# Refining a minibinder against a cupin barrel

The target is a Cupin 2 conserved barrel domain protein from Sebaldella.

Target sequence: MSLKKILVTNINQIEPKHVSPNEIYEFDRYDVSGLLHENKCTVTFYSLSPGKSNYPYHYHTSNEEVFYIISGQGLLETPAGEISVKGGDVIVFPPCKDAAHRLKNSSENEMLVYLDVDTNNSPDVVIYPHTNKVGVFVNGEFPKFYKQDSNIPYYEDE

Starting binder: MKILTALEKLKLAFQEFLEEIEKKKGRKKPSKEELRKFFQKNKMTRGDKIDLSAYYYKYIESLN

Predicted structure:
Amino acid sequence: MSLKKILVTNINQIEPKHVSPNEIYEFDRYDVSGLLHENKCTVTFYSLSPGKSNYPYHYHTSNEEVFYIISGQGLLETPAGEISVKGGDVIVFPPCKDAAHRLKNSSENEMLVYLDVDTNNSPDVVIYPHTNKVGVFVNGEFPKFYKQDSNIPYYEDE
Amino acid sequence: MKILTALEKLKLAFQEFLEEIEKKKGRKKPSKEELRKFFQKNKMTRGDKIDLSAYYYKYIESLN
Repeated sequence: MSLKKILVTNINQIEPKHVSPNEIYEFDRYDVSGLLHENKCTVTFYSLSPGKSNYPYHYHTSNEEVFYIISGQGLLETPAGEISVKGGDVIVFPPCKDAAHRLKNSSENEMLVYLDVDTNNSPDVVIYPHTNKVGVFVNGEFPKFYKQDSNIPYYEDE
Repeated sequence: MKILTALEKLKLAFQEFLEEIEKKKGRKKPSKEELRKFFQKNKMTRGDKIDLSAYYYKYIESLN
């Protein structure tokens, strides 16, 4: 069993991974923790490009998320409406449908930088209410995505 | 200039992994245990798995 160690690092010591799957989502991801099955939490910095988001509107059923906004300005889409966020803000997303969210960088010319700390419970079912999608995340596997309305009777095809 | 992004490097490593499995095992689809070992070796995060999953499932579909 490997020895666990204290980690001290800085966003400027982490090589970013740039992610830009389409015109809505564009960001740099700074992966702090070696996150497989051994850590209780995952720790990531994100830097969102102007006007962009990093992940679709969603909520978790098993994992809590905490954001700490380091700098910049954002709009947080929630079931209760949009909430403006800025440097110094802390946002807690418990694992429930009322904590569904999508964060957008609301600046036209500055990055939105935040720290994301998530619990790492497995399995976790993630619901994407706006796009009729369910994600099943099991540590050690690729996530699987399904249409939410693709359910079938329990004994069908048995 | 041959500058690869971190995500492009990960994709390349995964392509090489698939080729190695086919060369050694004669099959194009890796086992779950082989995938887990690839994930561990490359210290893949949840975000990495999301990003690479689109490539993987497209690859699997191409085998049908």

All structures and binding effects here are computed, not measured.

## The binder's loop and third helix

Problem: The starting binder, our first template, receives Lys43Arg and Lys49Ala. Loop residue Lys43 has no steady partner, while Lys49 in helix 3 grazes target Leu36 and residues 140–143. True or false: candidate and template are predicted to bind about equally?

Solution: False; predicted binding improves, and this candidate becomes the template. Arg43 grazes target Gly34, Ala49 stays near target Phe142, and binder Met44 gains a backbone hydrogen bond to target Leu35. Removing lysine's bulk may allow closer seating, though neither mutation is isolated.

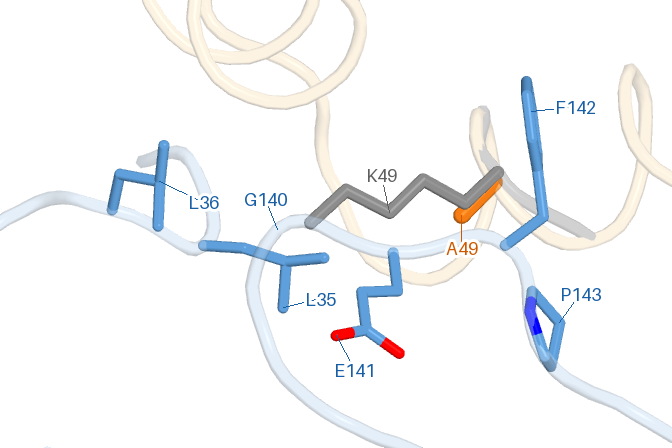
Lys49Ala beside target Phe142 and Pro143, with the old side chain gray, the new orange and target residues blue. Each close-up shows one of several predicted models, with close polar atoms joined by dashes; a bond that most other predictions lack is treated as absent in the text.

Problem: In helix 1, Leu7 rests against target Lys17; in helix 3, Gly47 brushes target Arg29 and Tyr55. What is the expected effect of Leu7Val with Gly47Asp?

Solution: They are expected to diminish binding. Asp47 hydrogen-bonds to target Tyr46 and Tyr55 but approaches target Asp31. Charge repulsion, or Val7's looser contact, may outweigh those bonds.

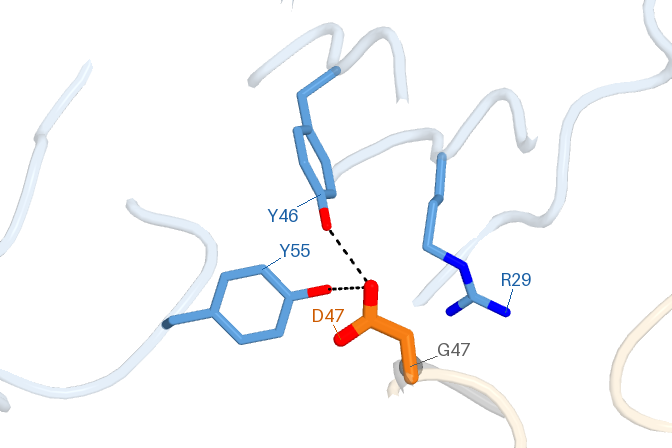
Gly47Asp with target Arg29, Tyr46 and Tyr55.

Problem: Leu7, Ile50 and Tyr56 contact target Lys17, Phe137 and Phe142, respectively, and Asp51 forms a salt bridge with target Arg29. How is binding affected by Leu7Val, Ile50Leu, Asp51Glu and Tyr56Arg?

Solution: Very negatively, in the prediction. Leu50 shifts to target Tyr55 and Phe145, the longer Glu51 loses the bridge, and Arg56 finds no steady partner. The lost charge pair and aromatic packing are plausible causes.

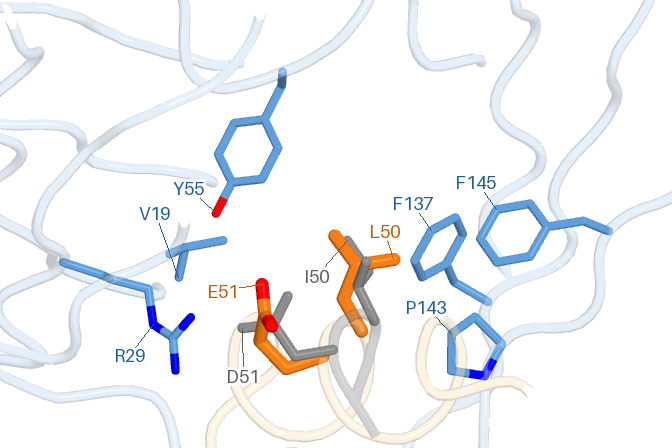
Ile50Leu and Asp51Glu with target Arg29 and Phe137.

## Around the target's loops

Problem: Phe39 in helix 2 lies across target Gly140, Glu141 and Phe142, and Met44's backbone bonds to target Leu35. How do Phe39Ser and Met44Trp affect the thermodynamic favourability of binding?

Solution: Computed favourability drops sharply. Trp44 reaches target Phe142 but loses the backbone bond, while Ser39 only skims target His37 and Gly140. Serine is probably too small to replace the ring.

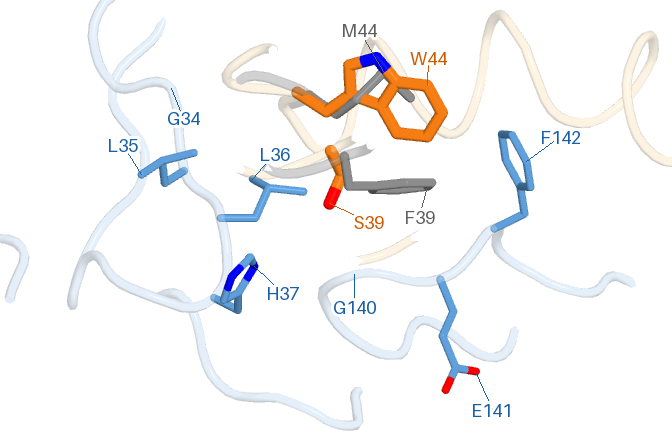
Met44Trp and Phe39Ser with target Leu35 and Phe142.

Problem: Arg36 bonds to the backbone of target Asn139 and, like Phe39, leans on target Gly140. In brief, what is the binding consequence of Arg36Val with Phe39Gln?

Solution: Greatly reduced predicted binding. Both new residues contact target His37 and Gly140, Gln39 through hydrogen bonds, but neither reaches target Phe142. Polar bonds seem a poor substitute for aromatic packing here, although losing Arg36 may also matter.

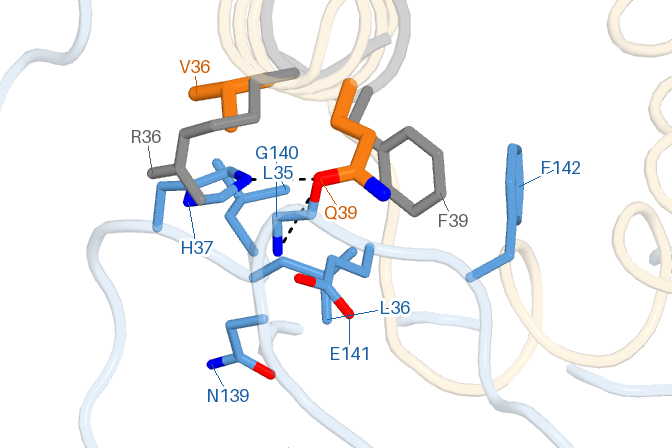
Phe39Gln and Arg36Val with target His37 and Gly140.

Problem: Lys9 and Gln40 graze target Glu15 and Leu36, respectively; Met44 bonds to target Leu35, and Ile50 meets target Phe137. True or false: Lys9Arg, Gln40Ile, Met44Ile and Ile50Leu leave binding about equal?

Solution: True, as modelled, so the template stays. Arg9 forms a salt bridge with target Glu15, Ile40 meets target His37, and Leu50 moves to target Tyr55 and Phe145. The backbone bond lost at position 44 may offset these gains.

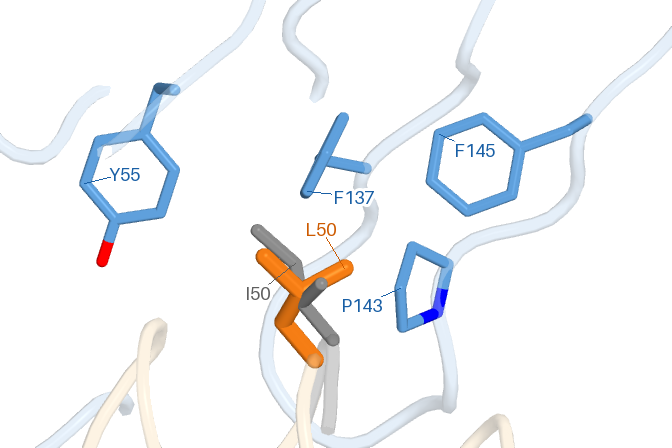
Ile50Leu with target Tyr55, Phe137 and Phe145.

Problem: Ile3 has no steady partner, Lys9 brushes target Glu15, and Ser53 sits against target Phe142 and Pro143. What should we expect from Ile3Gly, Lys9Arg and Ser53Ala?

Solution: Essentially no effect on binding is expected, and the template stays. Gly3 remains free, and Ala53 keeps serine's contacts, suggesting the hydroxyl is dispensable. Arg9 pairs with target Glu15 without evident net benefit.

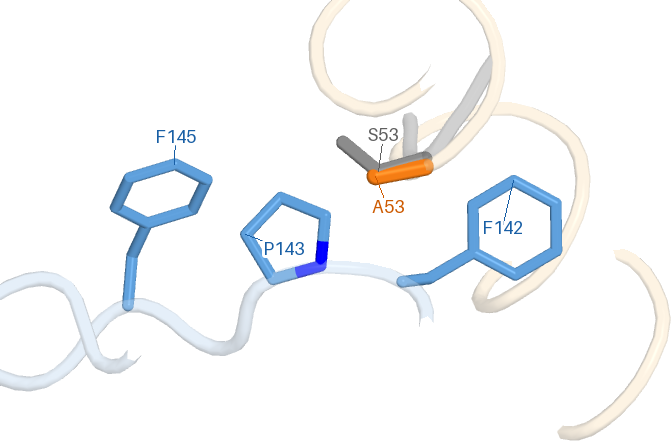
Ser53Ala with target Phe142 and Pro143.

Problem: Leu7 contacts target Lys17, Arg36 holds target Asn139 and Gly140, and Gln40 and Arg43 skim target Leu36 and Gly34. How does binding respond to Leu7Ala, Arg36Leu, Gln40Glu and Arg43Ile?

Solution: Predicted binding suffers badly. Ala7 keeps its contact, but the other new residues touch only lightly. Leu36 cannot make arginine's side-chain hydrogen bond, and the loss of positive charge may add to the cost.

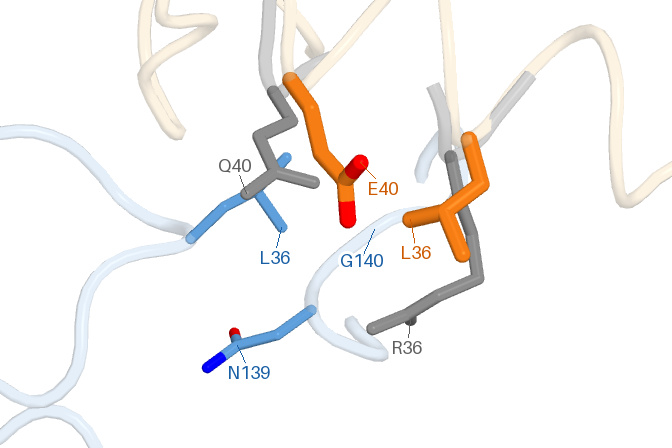
Arg36Leu and Gln40Glu with target Leu36, Asn139 and Gly140.

Problem: Binder Leu35 in helix 2 grazes target Gly140 and Phe142, Lys9 grazes target Glu15, and Ile3 is unengaged. How would you summarise the effect of Ile3Gly, Lys9Arg and Leu35Val?

Solution: Enhanced predicted binding; all three enter the template. Val35 settles against target Phe142, Arg9 pairs with target Glu15, and binder Tyr57 gains target Lys144. The other two mutations give no gain alongside Ser53Ala, so a snugger fit from valine is the likeliest explanation.

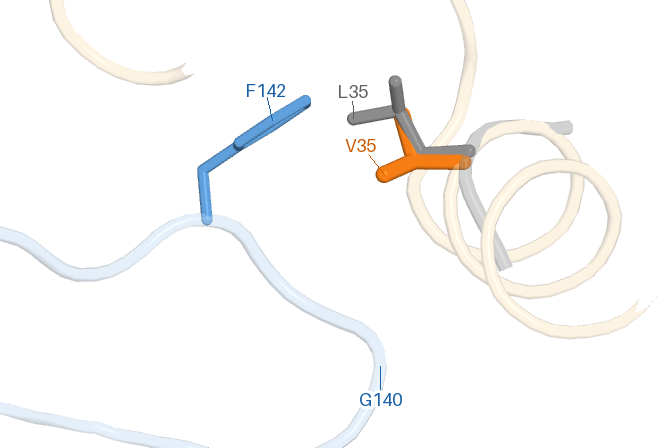
Leu35Val with target Gly140 and Phe142.

Problem: Loop residue Lys29 lacks a steady contact, Gln40 brushes target Leu36, and Met44 bonds to target Leu35. What do Lys29Arg, Gln40Arg and Met44Ile do to the favourability of binding?

Solution: Computed favourability is about unchanged, and the template stays. Binder Arg29 remains free, Arg40 rests on target Leu36, and Ile44 keeps the backbone bond, which apparently does not require methionine.

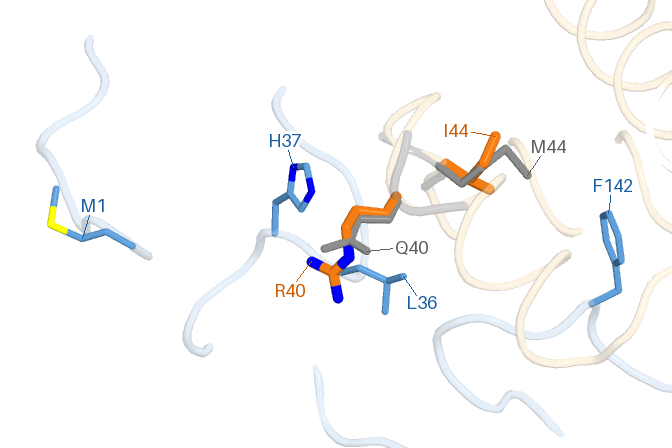
Met44Ile and Gln40Arg with target Leu36 and His37.

Problem: Arg43 now hydrogen-bonds to target His37, Ala49 skims target Phe142 and Pro143, and Tyr56 presses on target Phe142. True or false: a candidate with Arg43Tyr, Ala49Asp and Tyr56His binds about as well as the template?

Solution: False; it is predicted to bind far worse. Its placement is too uncertain for contacts to explain why, though an aspartate beside nonpolar rings could be costly.

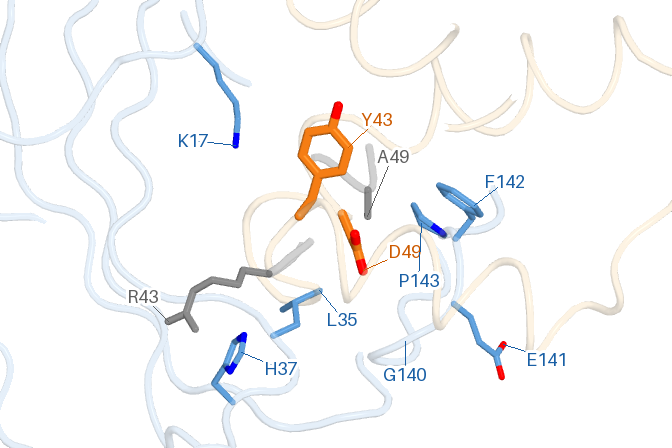
Arg43Tyr and Ala49Asp, overlaid on the template's pose, with target His37 and Phe142.

## Charged strands and neighbouring rings

Problem: Thr45 touches target Asp31, Asp48 pairs with target Lys17 and Arg29, Asp51 shares that arginine, and Tyr56 meets target Phe142. What is the expected effect of Thr45His, Asp48Tyr, Asp51Trp and Tyr56Val?

Solution: Binding is expected to diminish greatly. No reliable arrangement emerges, so the new contacts are unknown. Replacing both aspartates with bulky rings presumably removes the charge match to the target's strands.

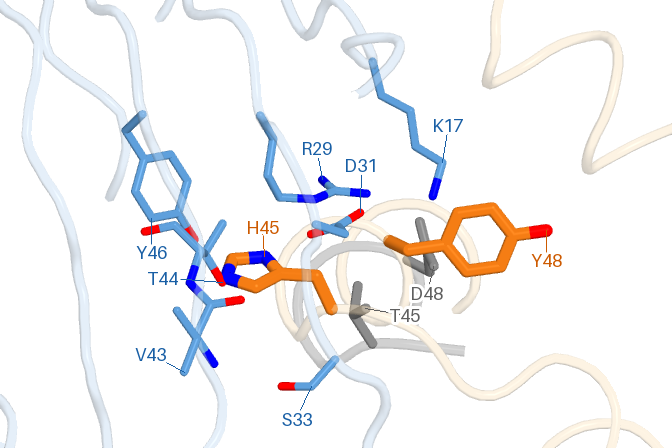
Thr45His and Asp48Tyr, overlaid on the template's pose, with target Lys17, Arg29 and Asp31.

Problem: Val35 and Phe39 contact target Phe142, and Gln40 grazes target Leu36. Arg46 in helix 3 lies against target Leu35 and Phe137 and pairs with target Asp118. How is binding affected by Val35His, Phe39Ser, Gln40Met and Arg46Ile?

Solution: The predicted effect is strongly negative. His35 bonds to the backbone of target Gly140, but Ser39 and Met40 make only glancing contacts. Ile46 keeps target Phe137 without the salt bridge. Losing that bridge and the Phe39 ring probably dominates.

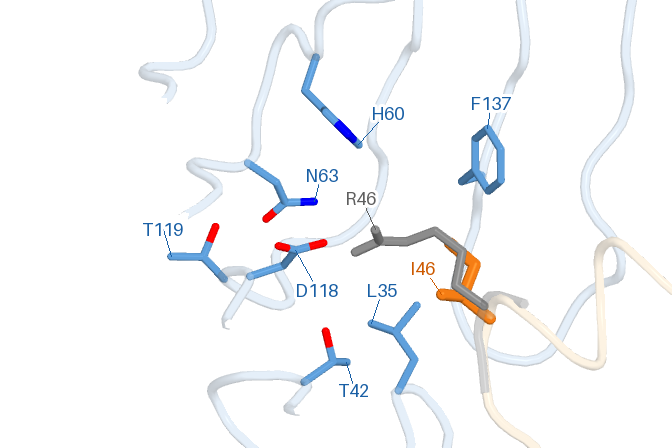
Arg46Ile with target Leu35, Asp118 and Phe137.

Problem: Phe14 meets target Phe142, Lys32 brushes target Glu141, Met44 bonds to target Leu35, and Tyr57 bonds to the backbone of target Phe142 and Pro143. In short, what follows from Phe14Tyr, Lys32Ile, Met44Phe and Tyr57Phe?

Solution: Much weaker predicted binding. Tyr14 keeps its partner and Ile32 rests on target Glu141, but Phe44 loses the backbone bond and Phe57 disengages. Tyr57's hydroxyl may be what anchors its ring.

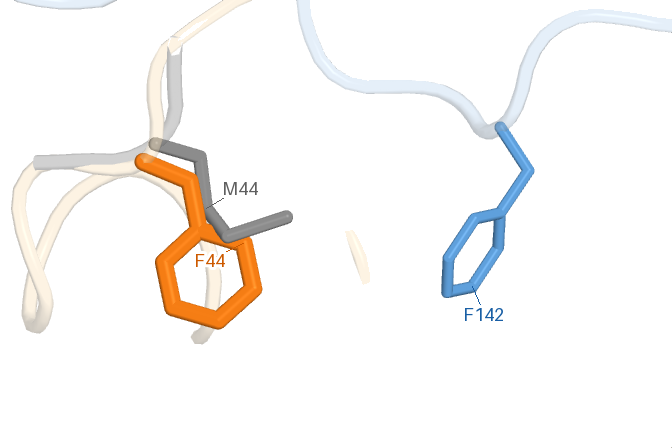
Met44Phe with target Phe142.

## Target Phe142 and the interface rim

Problem: Arg9 pairs with target Glu15, Arg43 bonds to target His37, and Ala49 grazes target Phe142 and Pro143. How do Arg9Lys, Arg43Lys and Ala49Leu change the favourability of binding?

Solution: Modelled favourability goes down. Both lysines lose the arginines' bonds, suggesting that charge alone is insufficient. Leu49 reaches target Phe142 while binder Ser53 loses it, possibly through crowding.

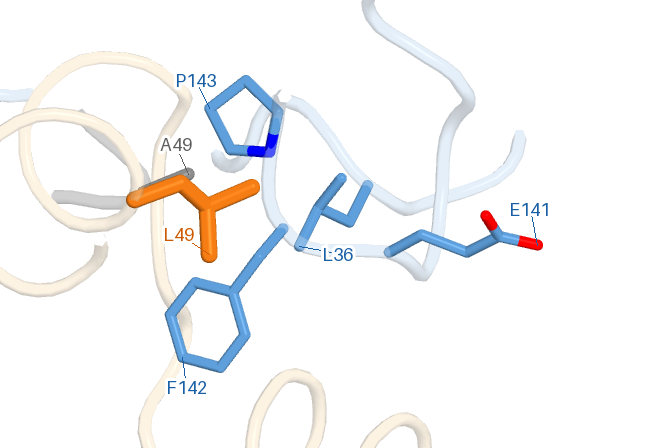
Ala49Leu with target Phe142 and Pro143.

Problem: Phe14 and Ser53 touch target Phe142, Gln40 skims target Leu36, and Met44 bonds to target Leu35. True or false: Phe14Leu, Gln40Arg, Met44Ile and Ser53Ala leave binding about equal?

Solution: False; predicted binding improves, and all four join the template. Leu14 and Ile44 preserve the old contacts, Arg40 grazes target Leu36 and His37, and Ala53 rests on target Pro143. Binder Phe38 now reaches target Phe142. The smaller Leu14 may permit this repacking, but it is never tested alone.

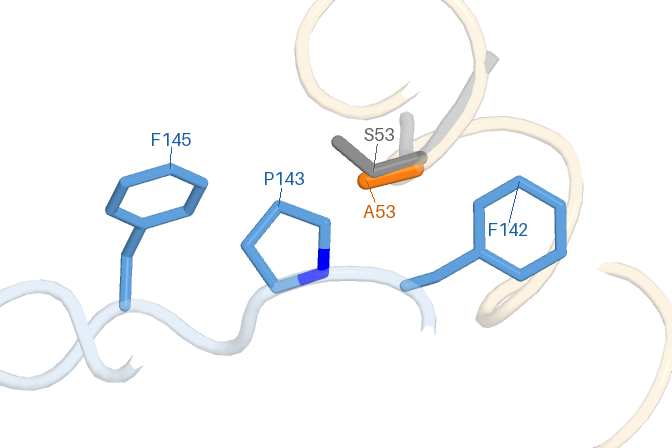
Ser53Ala with target Phe142, Pro143 and Phe145.

Problem: Phe39 spans target Leu36 and residues 140–142, while Ile50 meets target Phe137. What should we expect from Phe39His with Ile50Leu?

Solution: Weaker binding is expected. His39 loses target Leu36, Leu50 moves to target Tyr55 and Phe145, and Ile44's backbone bond disappears. Since Ile50Leu also occurs in a neutral candidate, histidine's greater polarity is the likelier cause.

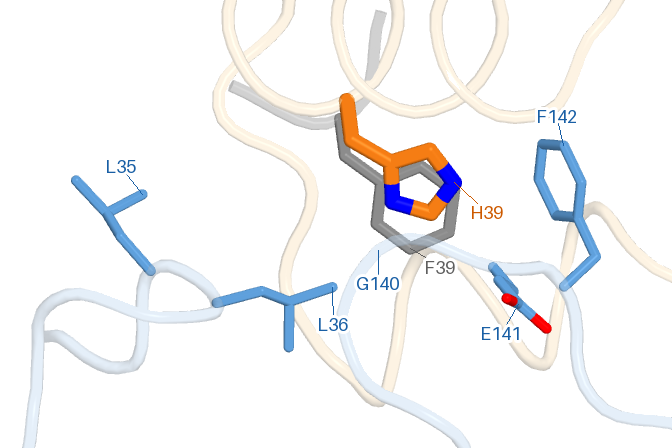
Phe39His with target Leu36 and Phe142.

Problem: Arg36 bonds to target Asn139, while Arg43, Ala49 and Tyr56 contact target His37, Pro143 and Phe142, respectively. How does binding respond to Arg36Gln, Arg43Tyr, Ala49Val and Tyr56Trp?

Solution: Very negatively, as computed. Tyr43, Val49 and Trp56 keep those partners, but Gln36 retains only target Gly140, and binder Phe38 and Arg46 lose packing. The missing hydrogen bond and added bulk may both contribute.

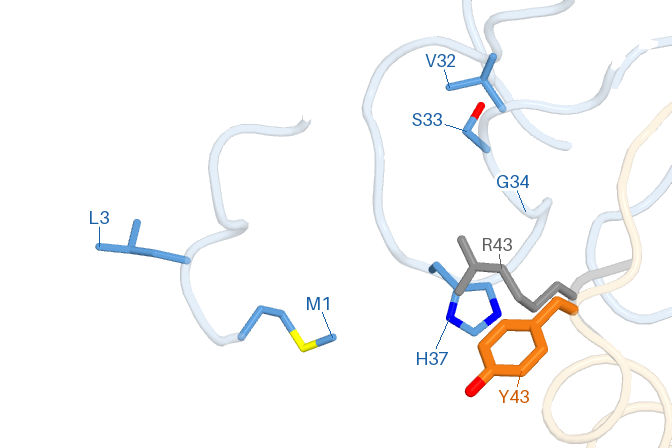
Arg43Tyr with target Gly34 and His37.

Problem: Ala6 in helix 1 touches target Glu15; Asp51 touches target Val19 and pairs with target Arg29. In summary, what do Ala6Asn and Asp51Trp do to binding?

Solution: They greatly reduce predicted binding. Asn6 shifts to target Lys17, and Trp51 has no lasting contact. The lost salt bridge is again a likely cause.

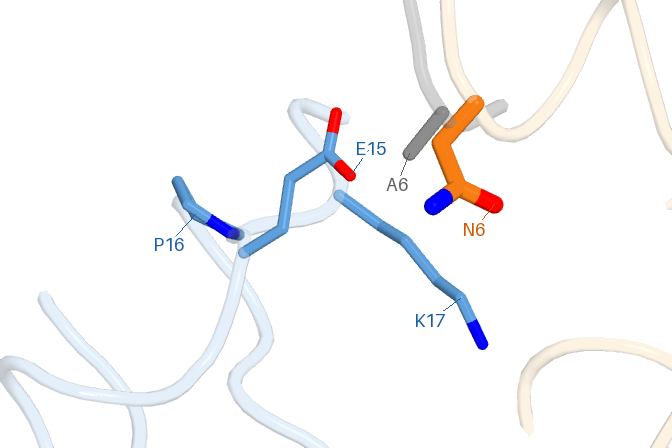
Ala6Asn with target Glu15 and Lys17.

## The whole interface

The best design carries Ile3Gly, Lys9Arg, Phe14Leu, Leu35Val, Gln40Arg, Lys43Arg, Met44Ile, Lys49Ala and Ser53Ala. Its interface is confidently modelled, and its predicted binding is far better than the starting binder's.

Final binder: MKGLTALERLKLALQEFLEEIEKKKGRKKPSKEEVRKFFRKNRITRGDAIDLAAYYYKYIESLN

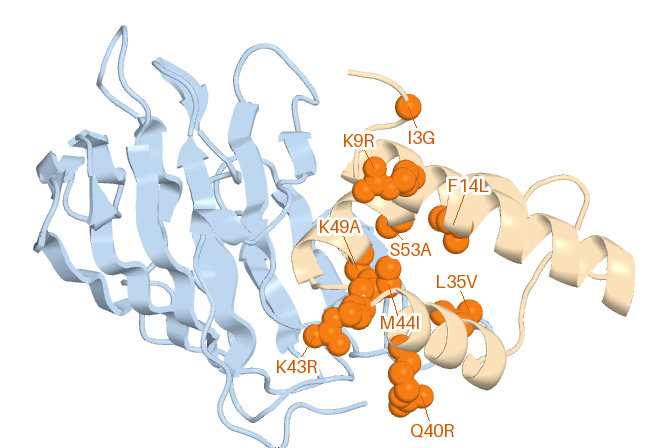
The final complex, target pale blue and binder pale orange, with side chains changed from the start as orange spheres.

The predictions favour surrounding target Phe142 with hydrophobic binder side chains: aliphatic Leu14, Val35 and Leu52, and aromatic Phe38, Phe39, Tyr56 and Tyr57. Small alanines at 49 and 53 fit against target Pro143, while Ile50 covers target Phe137.

They also favour matched charges, with Asp48 and Asp51 facing target Arg29, Arg46 facing target Asp118, and Arg9 facing target Glu15. Arg36, Tyr57 and the backbone of Ile44 hydrogen-bond to the target's loops, and Arg43 rests on target His37.

Although the mutations come in groups, the predictions argue against polar replacements for Phe39, aromatic residues at 44, aspartate at 47, larger residues at 49, and giving up Arg36, Asp51 or Tyr56.